# Fitting an antibody to an N-acetyltransferase

Let's begin with a tryptophan. It sits on a strand of our target, an N-acetyltransferase from Burkholderiales, and offers the largest aromatic ring of the site. Facing it is a designed antibody Fv. Every structure and binding effect we discuss comes from computation, not from experiment.

Our target: MNEHKAQDRIVHEASPTHGVFFIEREGTRVAELTYQRGPKFATIDHTWVDDAMRGTGAGRRLVDAAVAWARTEQVKLRPVCSFARAVLQRVPEYSDVL

Our starting design: VH: QVQLVQSGAEVKKPGSSVKVSCKASGGSIINLPISWVRQAPGQGLEWMGWILALIEGTNYAQKFQGRVIITADESSNTAYMELNSLKSEDTAVYYCAKFLYDDDSNGQESSPVGLDIWGQGTMVTVSS VL: DIVLTQTPLSLPVSLGDQASISCRSSQSLKRSRRRNSPHWYLQKPGQSPKLLIYKASKRFSGVPDRFSGSGSGTDFTLKISRVEAEDLGVYFCSQLDLSLSVTFGAGTKLELK

Modelled complex:
């Protein structure tokens, strides 16, 4: 249980205009989400989950982290990435960042 | 099918500005991430910047920062690239192009990759 | 900043030859295994560039199977198994970074001997 929590920690590396949320296992990146940020909106332009991480909810957890970031930064999300778009469209609680 | 059609060739004097248009059809410009790329005669490809109208965002190559302005107008479905303070070394063909997004199966990956649709190019000649 | 170095800059061939073009990145493309792999373009004389290969090895729609891409880390190769007249032109490799900034290699001119 604790081993999986440590392996699945989401790290955020941000700049004023773009950023990445990612998960590493043993120094190897296994999932990531990137965004480009404008003044009022951001787009999630890339998501990727390694085959080893399929079925773990990693993709959804990365979108959840991006939503939390968007709320903190007071930006709206306009995803071009199909996975992120699908999550944002089907989770009613996320309508505030759209 | 998306198409990008650019404005015609221009001849400019040093110190002036040029504004090249890139009209989209088959899709709305607000949803088309547009890059501008130039090519001096006999030279390679040089990326100038992009606009993501969806987020009201731009990004410019460091070499052009301060001289280039990239905009989009949703009502005319057109992107523009303006290059100021022209020099003879700015003589080039200027292209607009859009990013391809690769959706790899099961909805767990989507990535921007290369530039799949290009405009026909606009020759800009800077001479006295 | 990542620099893409293409070799050779000029590649004279006869029709039917196998051709091989190299693209080397100044830094390993480890951050995203799929997204940071280079893309390949062909620019024929008087035309806009056309996407051939993306993510190092995937052929774009309509690209003949005589084109193949390979490589990993810093070293990538585009191969043409049998050169046809329509393949002549300048080949560019390209890479995107996290900000979607685009880097191009200097190009390789594939031309008749």
């Amino acid at each position: 249980m604790n081993e999986h929590k440590a392996q699945d920690r989401i790290v955020h590396e941000a700049s004023p205009t773009h950023g990445v949320f990612f998960i590493e296992r043993e120094g190897t990146r296994v999932a990531e989400l990137t965004y480009q940020r404008g003044p009022k909106f951001a787009t999630i332009d890339h998501t990727w989950v390694d085959d080893a991480m399929r079925g773990t909810g990693a993709g959804r957890r990365l979108v959840d982290a991006a939503v939390a970031w968007a709320r903190t930064e007071q930006v709206k999300l306009r995803p071009v990435c199909s996975f992120a778009r699908a999550v944002l469209q089907r989770v009613p609680e996320y309508s505030d960042v759209l | 099918q998306v198409q990008l059609v650019q404005s015609g060739a221009e001849v400019k004097k040093p110190g002036s500005s040029v504004k090249v248009s890139c009209k989209a059809s088959g899709g709305s410009i607000i949803n088309l991430p547009i890059s501008w790329v130039r090519q001096a005669p006999g030279q390679g490809l040089e990326w100038m910047g992009w606009i993501l109208a969806l987020i009201e965002g731009t990004n410019y190559a460091q070499k052009f920062q301060g001289r280039v302005i990239i905009t989009a107008d949703e009502s005319s479905n057109t992107a523009y690239m303006e290059l100021n303070s022209l020099k003879s070394e700015d003589t080039a063909v200027y292209y607009c192009a859009k990013f391809l997004y690769d959706d790899d199966s099961n909805g767990q990956e989507s990535s921007p990759v290369g530039l799949d649709i290009w405009g026909q190019g606009t020759m800009v000649t800077v001479s006295s | 900043d990542i620099v893409l170095t293409q070799t050779p800059l000029s590649l004279p061939v006869s029709l039917g030859d196998q051709a091989s073009i190299s693209c080397r990145s100044s830094q390993s493309l480890k951050r995203s295994r799929r997204r940071n792999s280079p893309h390949w373009y062909l620019q024929k004389p008087g035309q806009s560039p056309k996407l051939l290969i993306y993510k190092a090895s995937k052929r774009f729609s309509g690209v003949p199977d005589r084109f193949s891409g390979s490589g990993s880390g810093t070293d990538f190769t585009l191969k043409i198994s049998r050169v046809e007249a329509e393949d002549l032109g300048v080949y560019f490799c390209s890479q995107l970074d996290l900000s979607l900034s685009v880097t191009f290699g200097a190009g390789t001119k594939l031309e008749l001997k």

Antibody residues are marked HC for heavy chain or LC for light chain, and unmarked residues are the target's. Numbering runs sequentially along each chain.

At the outset, CDR-H3 runs along the strand carrying W48, pairing backbone to backbone with T47 and V49. CDR-H2 lies against Q36, F41 and R78, while the light chain reaches H18, E32 and Q36. Each trial makes three swaps in the parent sequence, our best design so far, so any explanation that singles one out is an inference.

## Trial 1: HC N106S+S110L, LC L100I

With HC N106S+S110L and LC L100I, predicted affinity falls. HC S110, in CDR-H3, uses its backbone to hydrogen-bond with H46 and T47. Leucine still touches C81 but loses both bonds. The other swaps leave their contacts unchanged, so perhaps the bulkier side chain pushes the loop off the strand.

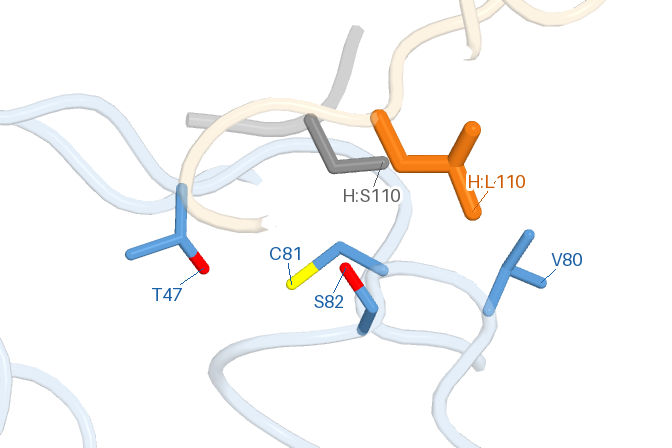
HC S110L beside T47 and C81, with the old side chain gray, the new one orange and target residues blue. These views use one predicted model apiece and draw its polar contacts as dashes; the text follows the consensus of the predictions, so the two can differ.

## Trial 2: HC E109V+S110Q, LC S32N

HC E109V+S110Q with LC S32N scores below the parent sequence. The glutamine reaches the backbone of S82 but gives up the bonds to H46 and T47. The valine only grazes W48, LC N32 drops the bond to E32, and HC Q108 unpairs from V49. One new bond apparently cannot replace the strand pairing.

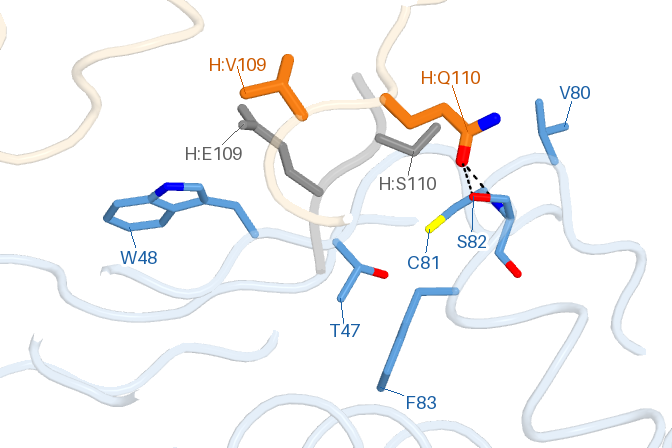
HC E109V+S110Q near T47, W48, C81 and S82.

## Trial 3: HC S110H+S111Y, LC R33F

Now take HC S110H+S111Y and LC R33F: predicted affinity falls. The phenylalanine finds W48, but the hydrogen bonds of both serines disappear, along with the pairing to V49. Rings seem too bulky for a stretch of loop that lies so close to the target.

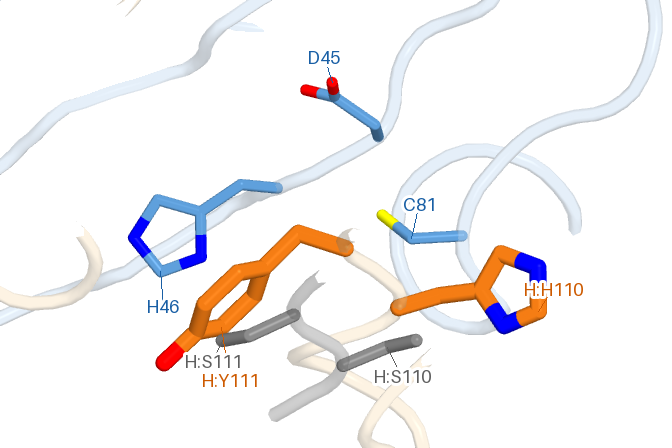
HC S110H+S111Y near D45, H46 and C81, with the old binder overlaid on the new pose.

## Trial 4: HC S105P+N106D, LC R34I

With HC S105P+N106D and LC R34I, predicted affinity rises. In CDR-L1, an arginine that only brushes W48 becomes an isoleucine resting on H46, where a compact nonpolar group plausibly suits the ring. Neither new HC residue makes a steady contact, though either could shape CDR-H3. We carry all three swaps forward.

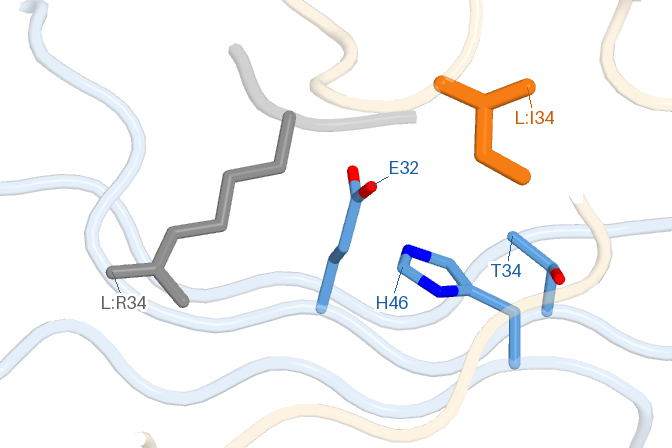
LC R34I near E32, T34 and H46, with the old binder overlaid on the new pose.

## Trial 5: HC S111F, LC S32H+L98S

HC S111F with LC S32H+L98S scores far below the new parent sequence. Phenylalanine touches H46 but lacks the hydroxyl that bonds to it, and LC I34 loses its hold on that ring. In CDR-L3, LC S98 gives up leucine's contact with V20. New packing between LC H32 and E32 seems poor compensation.

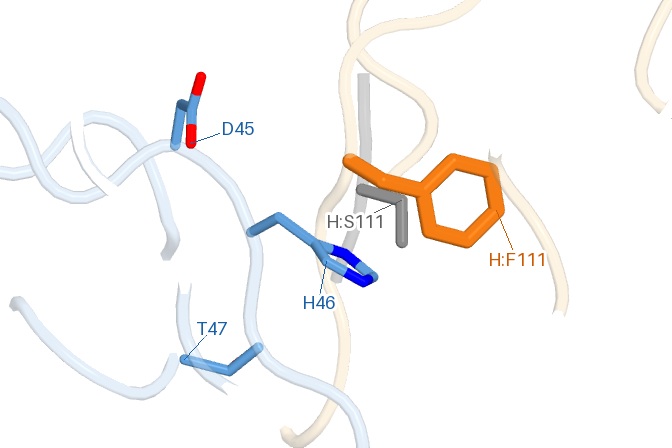
HC S111F beside D45, H46 and T47.

## Trial 6: HC I55F+Q108K+E109D

HC I55F+Q108K+E109D sends predicted affinity sharply down. This variant cannot be placed reliably, so we have only the old contacts to go on. HC I55 nestles among Q36, R37, F41, A42 and T43, where a phenyl ring may not fit. The other swaps alter the residues facing V49 and W48.

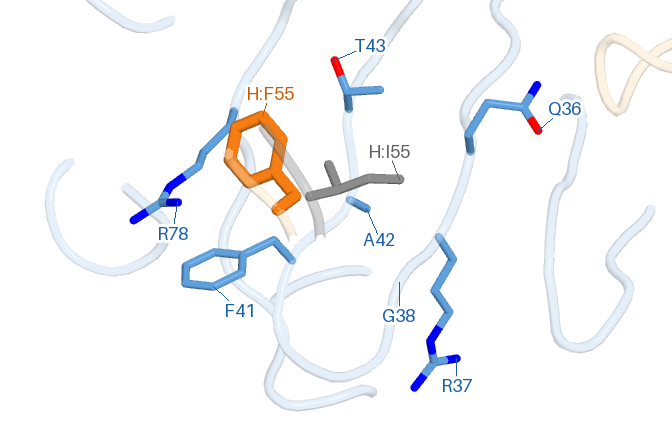
HC I55F among Q36, F41 and T43, with the variant overlaid on the earlier pose.

## Trial 7: HC L54D+E56Y, LC L100N

For HC L54D+E56Y with LC L100N, predicted affinity falls. In CDR-H2, aspartate keeps the backbone bond to R78 but loses leucine's packing, while tyrosine touches F41 as glutamate does. LC N100 trades Q36 for a hydrogen bond to D45, and CDR-L1 slips off W48 and H46. The lost packing probably outweighs the new bond.

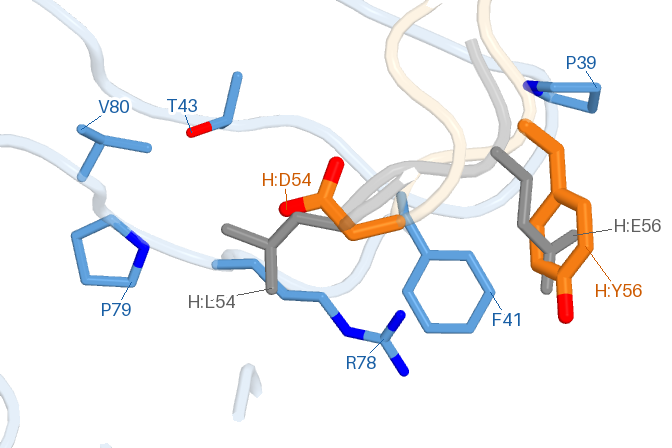
HC L54D+E56Y near F41, T43 and R78.

## Trial 8: HC I55R, LC L98M+S99L

HC I55R with LC L98M+S99L scores far below the parent sequence, and no trustworthy pose emerges. A long, charged arginine may be a poor match for the snug site of HC I55. The LC swaps change the residues touching V20 and H18, however, so the cause stays open.

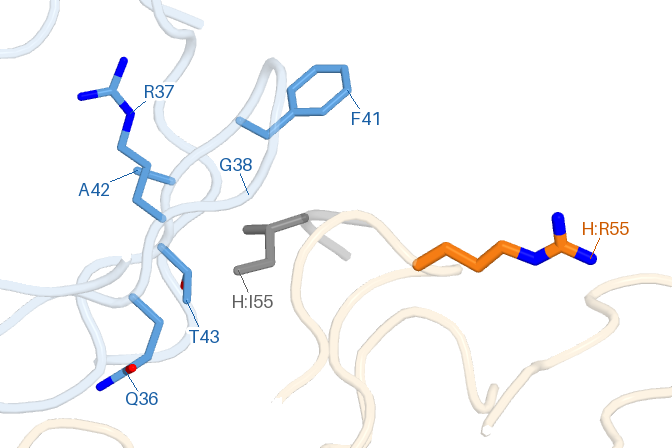
HC I55R among Q36, R37 and F41, with the variant overlaid on the earlier pose.

## Trial 9: HC L52V+E109V+P112A

Predicted affinity falls in this trial. HC V109 keeps the contact with W48, but HC V52 only skims T43, and HC A112 loses proline's packing against H46. LC R33 and LC I34 lose their packing too, although LC R35 picks up H46. Trimming these side chains appears to loosen the fit.

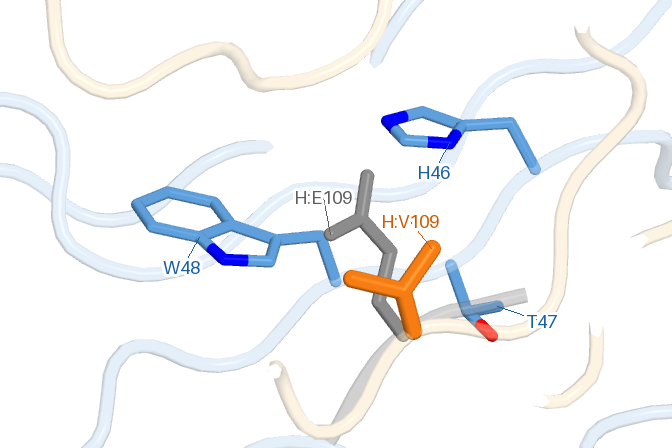
HC E109V beside H46, T47 and W48.

## Trial 10: LC R33D+L98P+L100V

LC R33D+L98P+L100V brings a steep fall in predicted affinity. In the parent sequence, LC R33 lies against W48 and its backbone bonds to E32. Aspartate does neither, perhaps because it is short and shares the charge of E32. Proline loses V20, although both CDR-L3 positions keep their contacts with Q36.

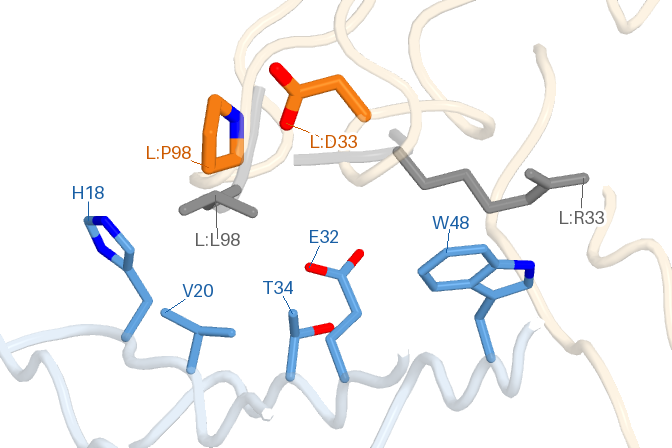
LC R33D+L98P near V20, E32 and W48.

## Trial 11: HC W50N+E109T, LC I34S

HC W50N+E109T with LC I34S scores below the parent sequence. Threonine still meets W48, but HC N50 lets go of Q36 and LC S34 lets go of H46. In both places a smaller polar residue replaces a hydrophobic one, which may explain the loss.

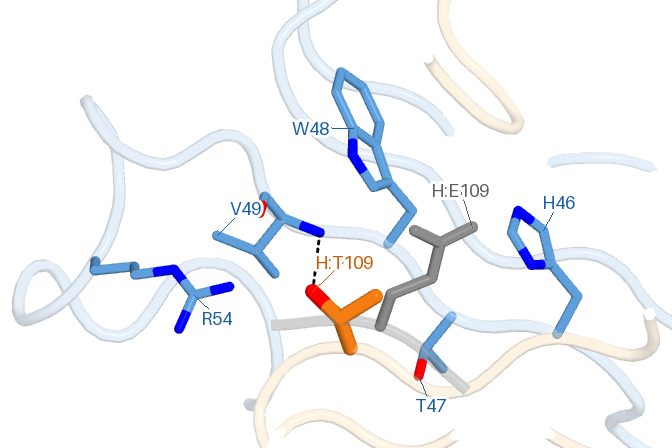
HC E109T near T47, W48 and V49.

## Trial 12: LC S32N+I34W+L98W

With LC S32N+I34W+L98W, predicted affinity falls. LC W98 leaves V20 and spreads over E32, T34 and H46, while LC W34 finds no steady partner. The asparagine changes little. So neither a smaller residue nor a much larger one reproduces isoleucine's contact with H46, which suggests that shape matters.

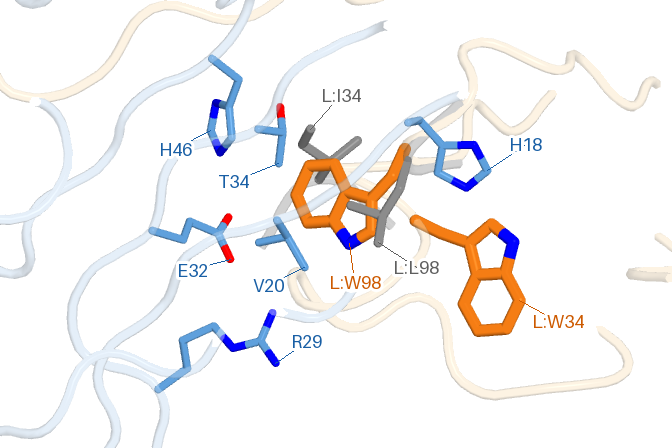
LC I34W+L98W near V20, E32, T34 and H46.

## Trial 13: HC D103T, LC R31D+R33M

HC D103T with LC R31D+R33M scores far below the parent sequence. The threonine stays at the fringe of S82, so the visible change lies in CDR-L1. There the backbone bonds to R29 and E32 vanish, as does the packing on W48. Removing two positive charges near the acidic E32 may unsettle the loop.

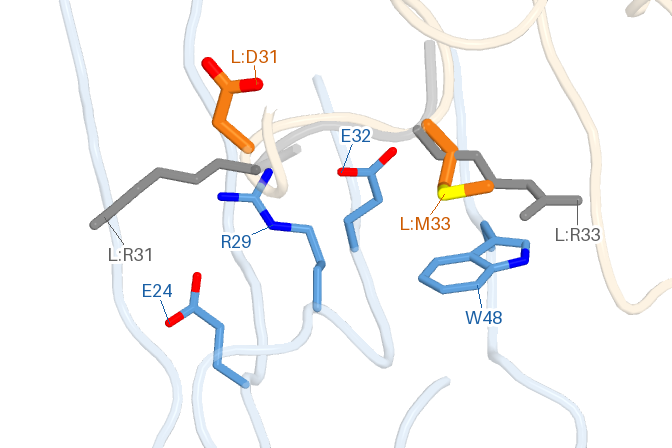
LC R31D+R33M near R29, E32 and W48.

## Trial 14: HC Y101S, LC I34R+L100M

For HC Y101S with LC I34R+L100M, predicted affinity falls steeply, and the pose is too uncertain to read. We remove a ring that covers D45 and V80, undo the isoleucine on H46, and alter a residue touching Q36. Any of these could contribute.

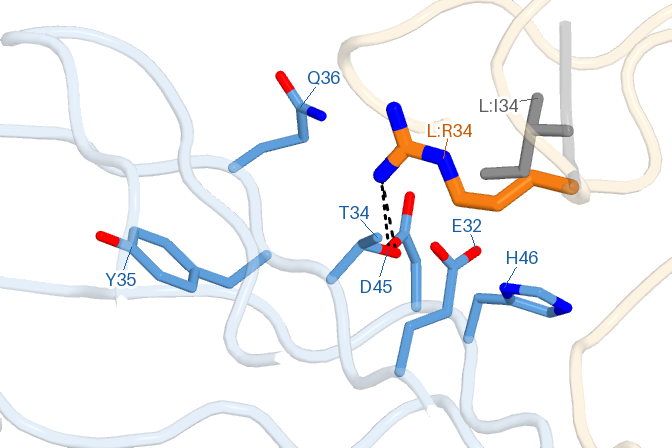
LC I34R near E32, D45 and H46.

## Trial 15: HC Q108Y+P112F, LC R31K

HC Q108Y+P112F with LC R31K scores far above the parent sequence. Tyrosine keeps the pairing and packing with V49 and adds R54, whose flat, charged end can sit well against a ring. Phenylalanine trades proline's contact with H46 for D45 and V80. Nearby, HC Y101 and HC D103 gain bonds to the backbones of D45 and S82, respectively.

LC K31 loses the bond to R29, and HC W50 leaves Q36, so a better-seated CDR-H3 is the likely source of the gain. All three swaps join the parent sequence.

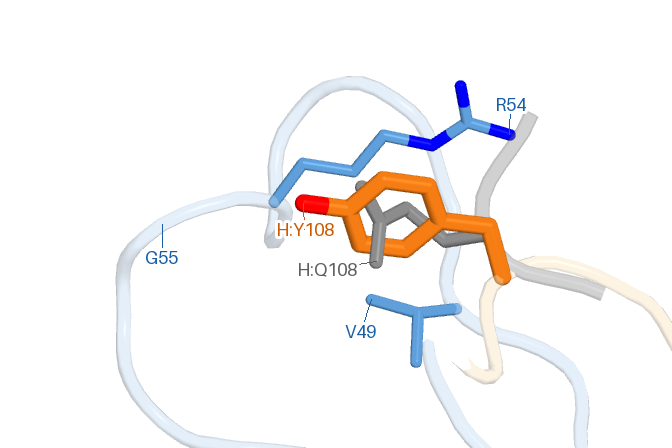
HC Q108Y beside V49, R54 and G55.

## Trial 16: HC P105W+Y108D+S111M

With HC P105W+Y108D+S111M, predicted affinity falls sharply. The loop shifts along the strand: HC G107 now pairs with V49, HC D108 turns to H46 and W48, and HC M111 pairs with D45. The tyrosine's packing on V49 and R54 is gone, and HC W105 only brushes R54. HC Y101 and HC D103 also lose their recently gained bonds. The new contacts apparently cannot repay these losses.

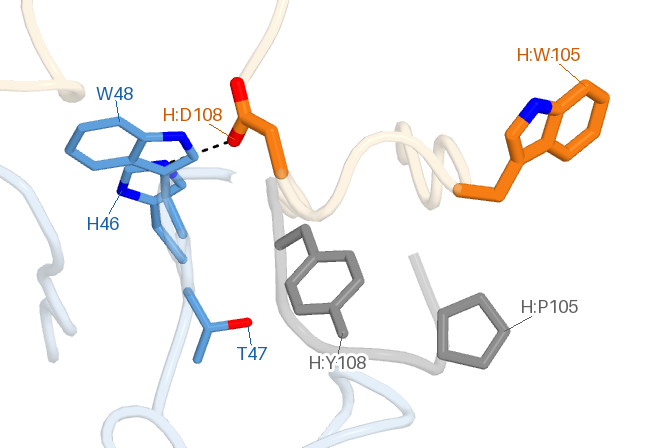
HC P105W+Y108D with H46, T47 and W48, the old binder overlaid on the new pose.

## Trial 17: HC F99L+E109Y, LC P38V

HC F99L+E109Y with LC P38V scores about level with the parent sequence, which we keep. Tyrosine rests on W48 just as glutamate does, and the other two positions make no steady contact before or after. An extra ring against the tryptophan brings no evident benefit here.

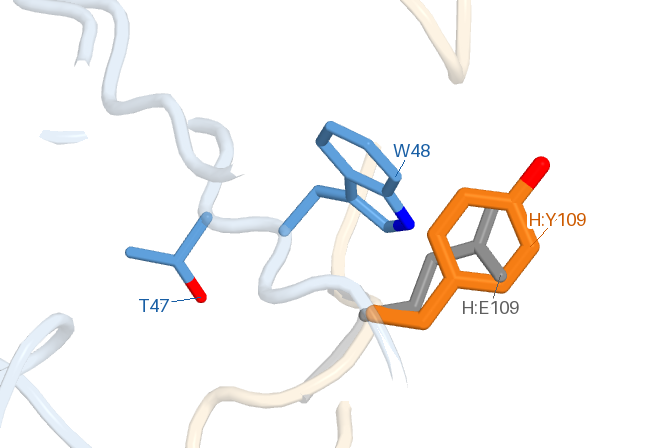
HC E109Y beside T47 and W48.

## Trial 18: HC L54E+F99L, LC P38V

HC L54E+F99L with LC P38V leaves predicted affinity essentially unchanged, and the parent sequence stands. Glutamate preserves both the backbone bond and the packing with R78, while the other swaps again lie off the interface. Since the shorter aspartate loses that packing, reach may matter more than charge.

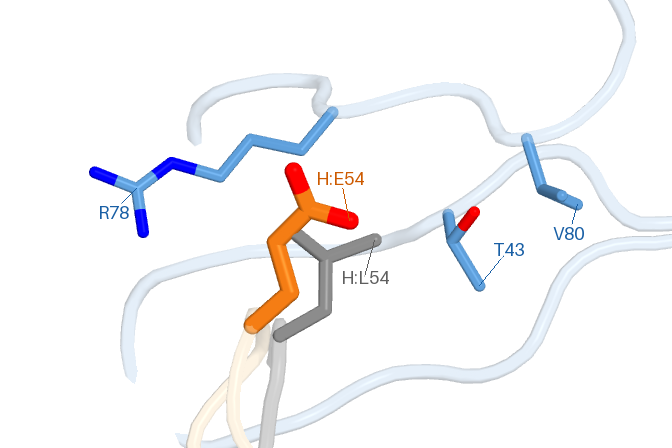
HC L54E near T43, R78 and V80.

## HC S105P+N106D+Q108Y+P112F, LC R31K+R34I

Our best design combines the swaps of trials 4 and 15. It scores far above the start, and its interface is predicted with confidence.

Its sequence: VH: QVQLVQSGAEVKKPGSSVKVSCKASGGSIINLPISWVRQAPGQGLEWMGWILALIEGTNYAQKFQGRVIITADESSNTAYMELNSLKSEDTAVYYCAKFLYDDDPDGYESSFVGLDIWGQGTMVTVSS VL: DIVLTQTPLSLPVSLGDQASISCRSSQSLKKSRIRNSPHWYLQKPGQSPKLLIYKASKRFSGVPDRFSGSGSGTDFTLKISRVEAEDLGVYFCSQLDLSLSVTFGAGTKLELK

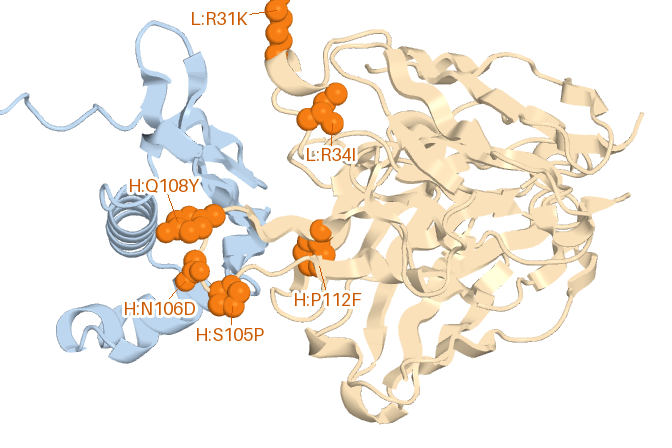
The whole complex, target pale blue and binder pale orange, with side chains that differ from the start as orange spheres.

So what does this target want? The predictions favor a CDR-H3 paired with the backbone of T47 and V49, with small serines at HC 110 and HC 111. Around them they favor aromatics: HC Y108 against V49 and R54, and HC Y101 and HC F112 over D45 and V80. Branched nonpolar residues serve elsewhere, with HC I55 between Q36 and T43, LC L98 on V20, and isoleucine at LC 34.

Our tryptophan, W48, is met by LC R33, where arginine is preferred, and by HC 109, where several side chains keep the contact. HC 54 appears to accept leucine or glutamate against R78.

Bearing in mind that the swaps come in groups, the predictions argue against bulk at the two serines, a ring or a positive charge at HC 55, and short polar replacements for the residues that pack. They favor adding contact while leaving the strand pairing in place.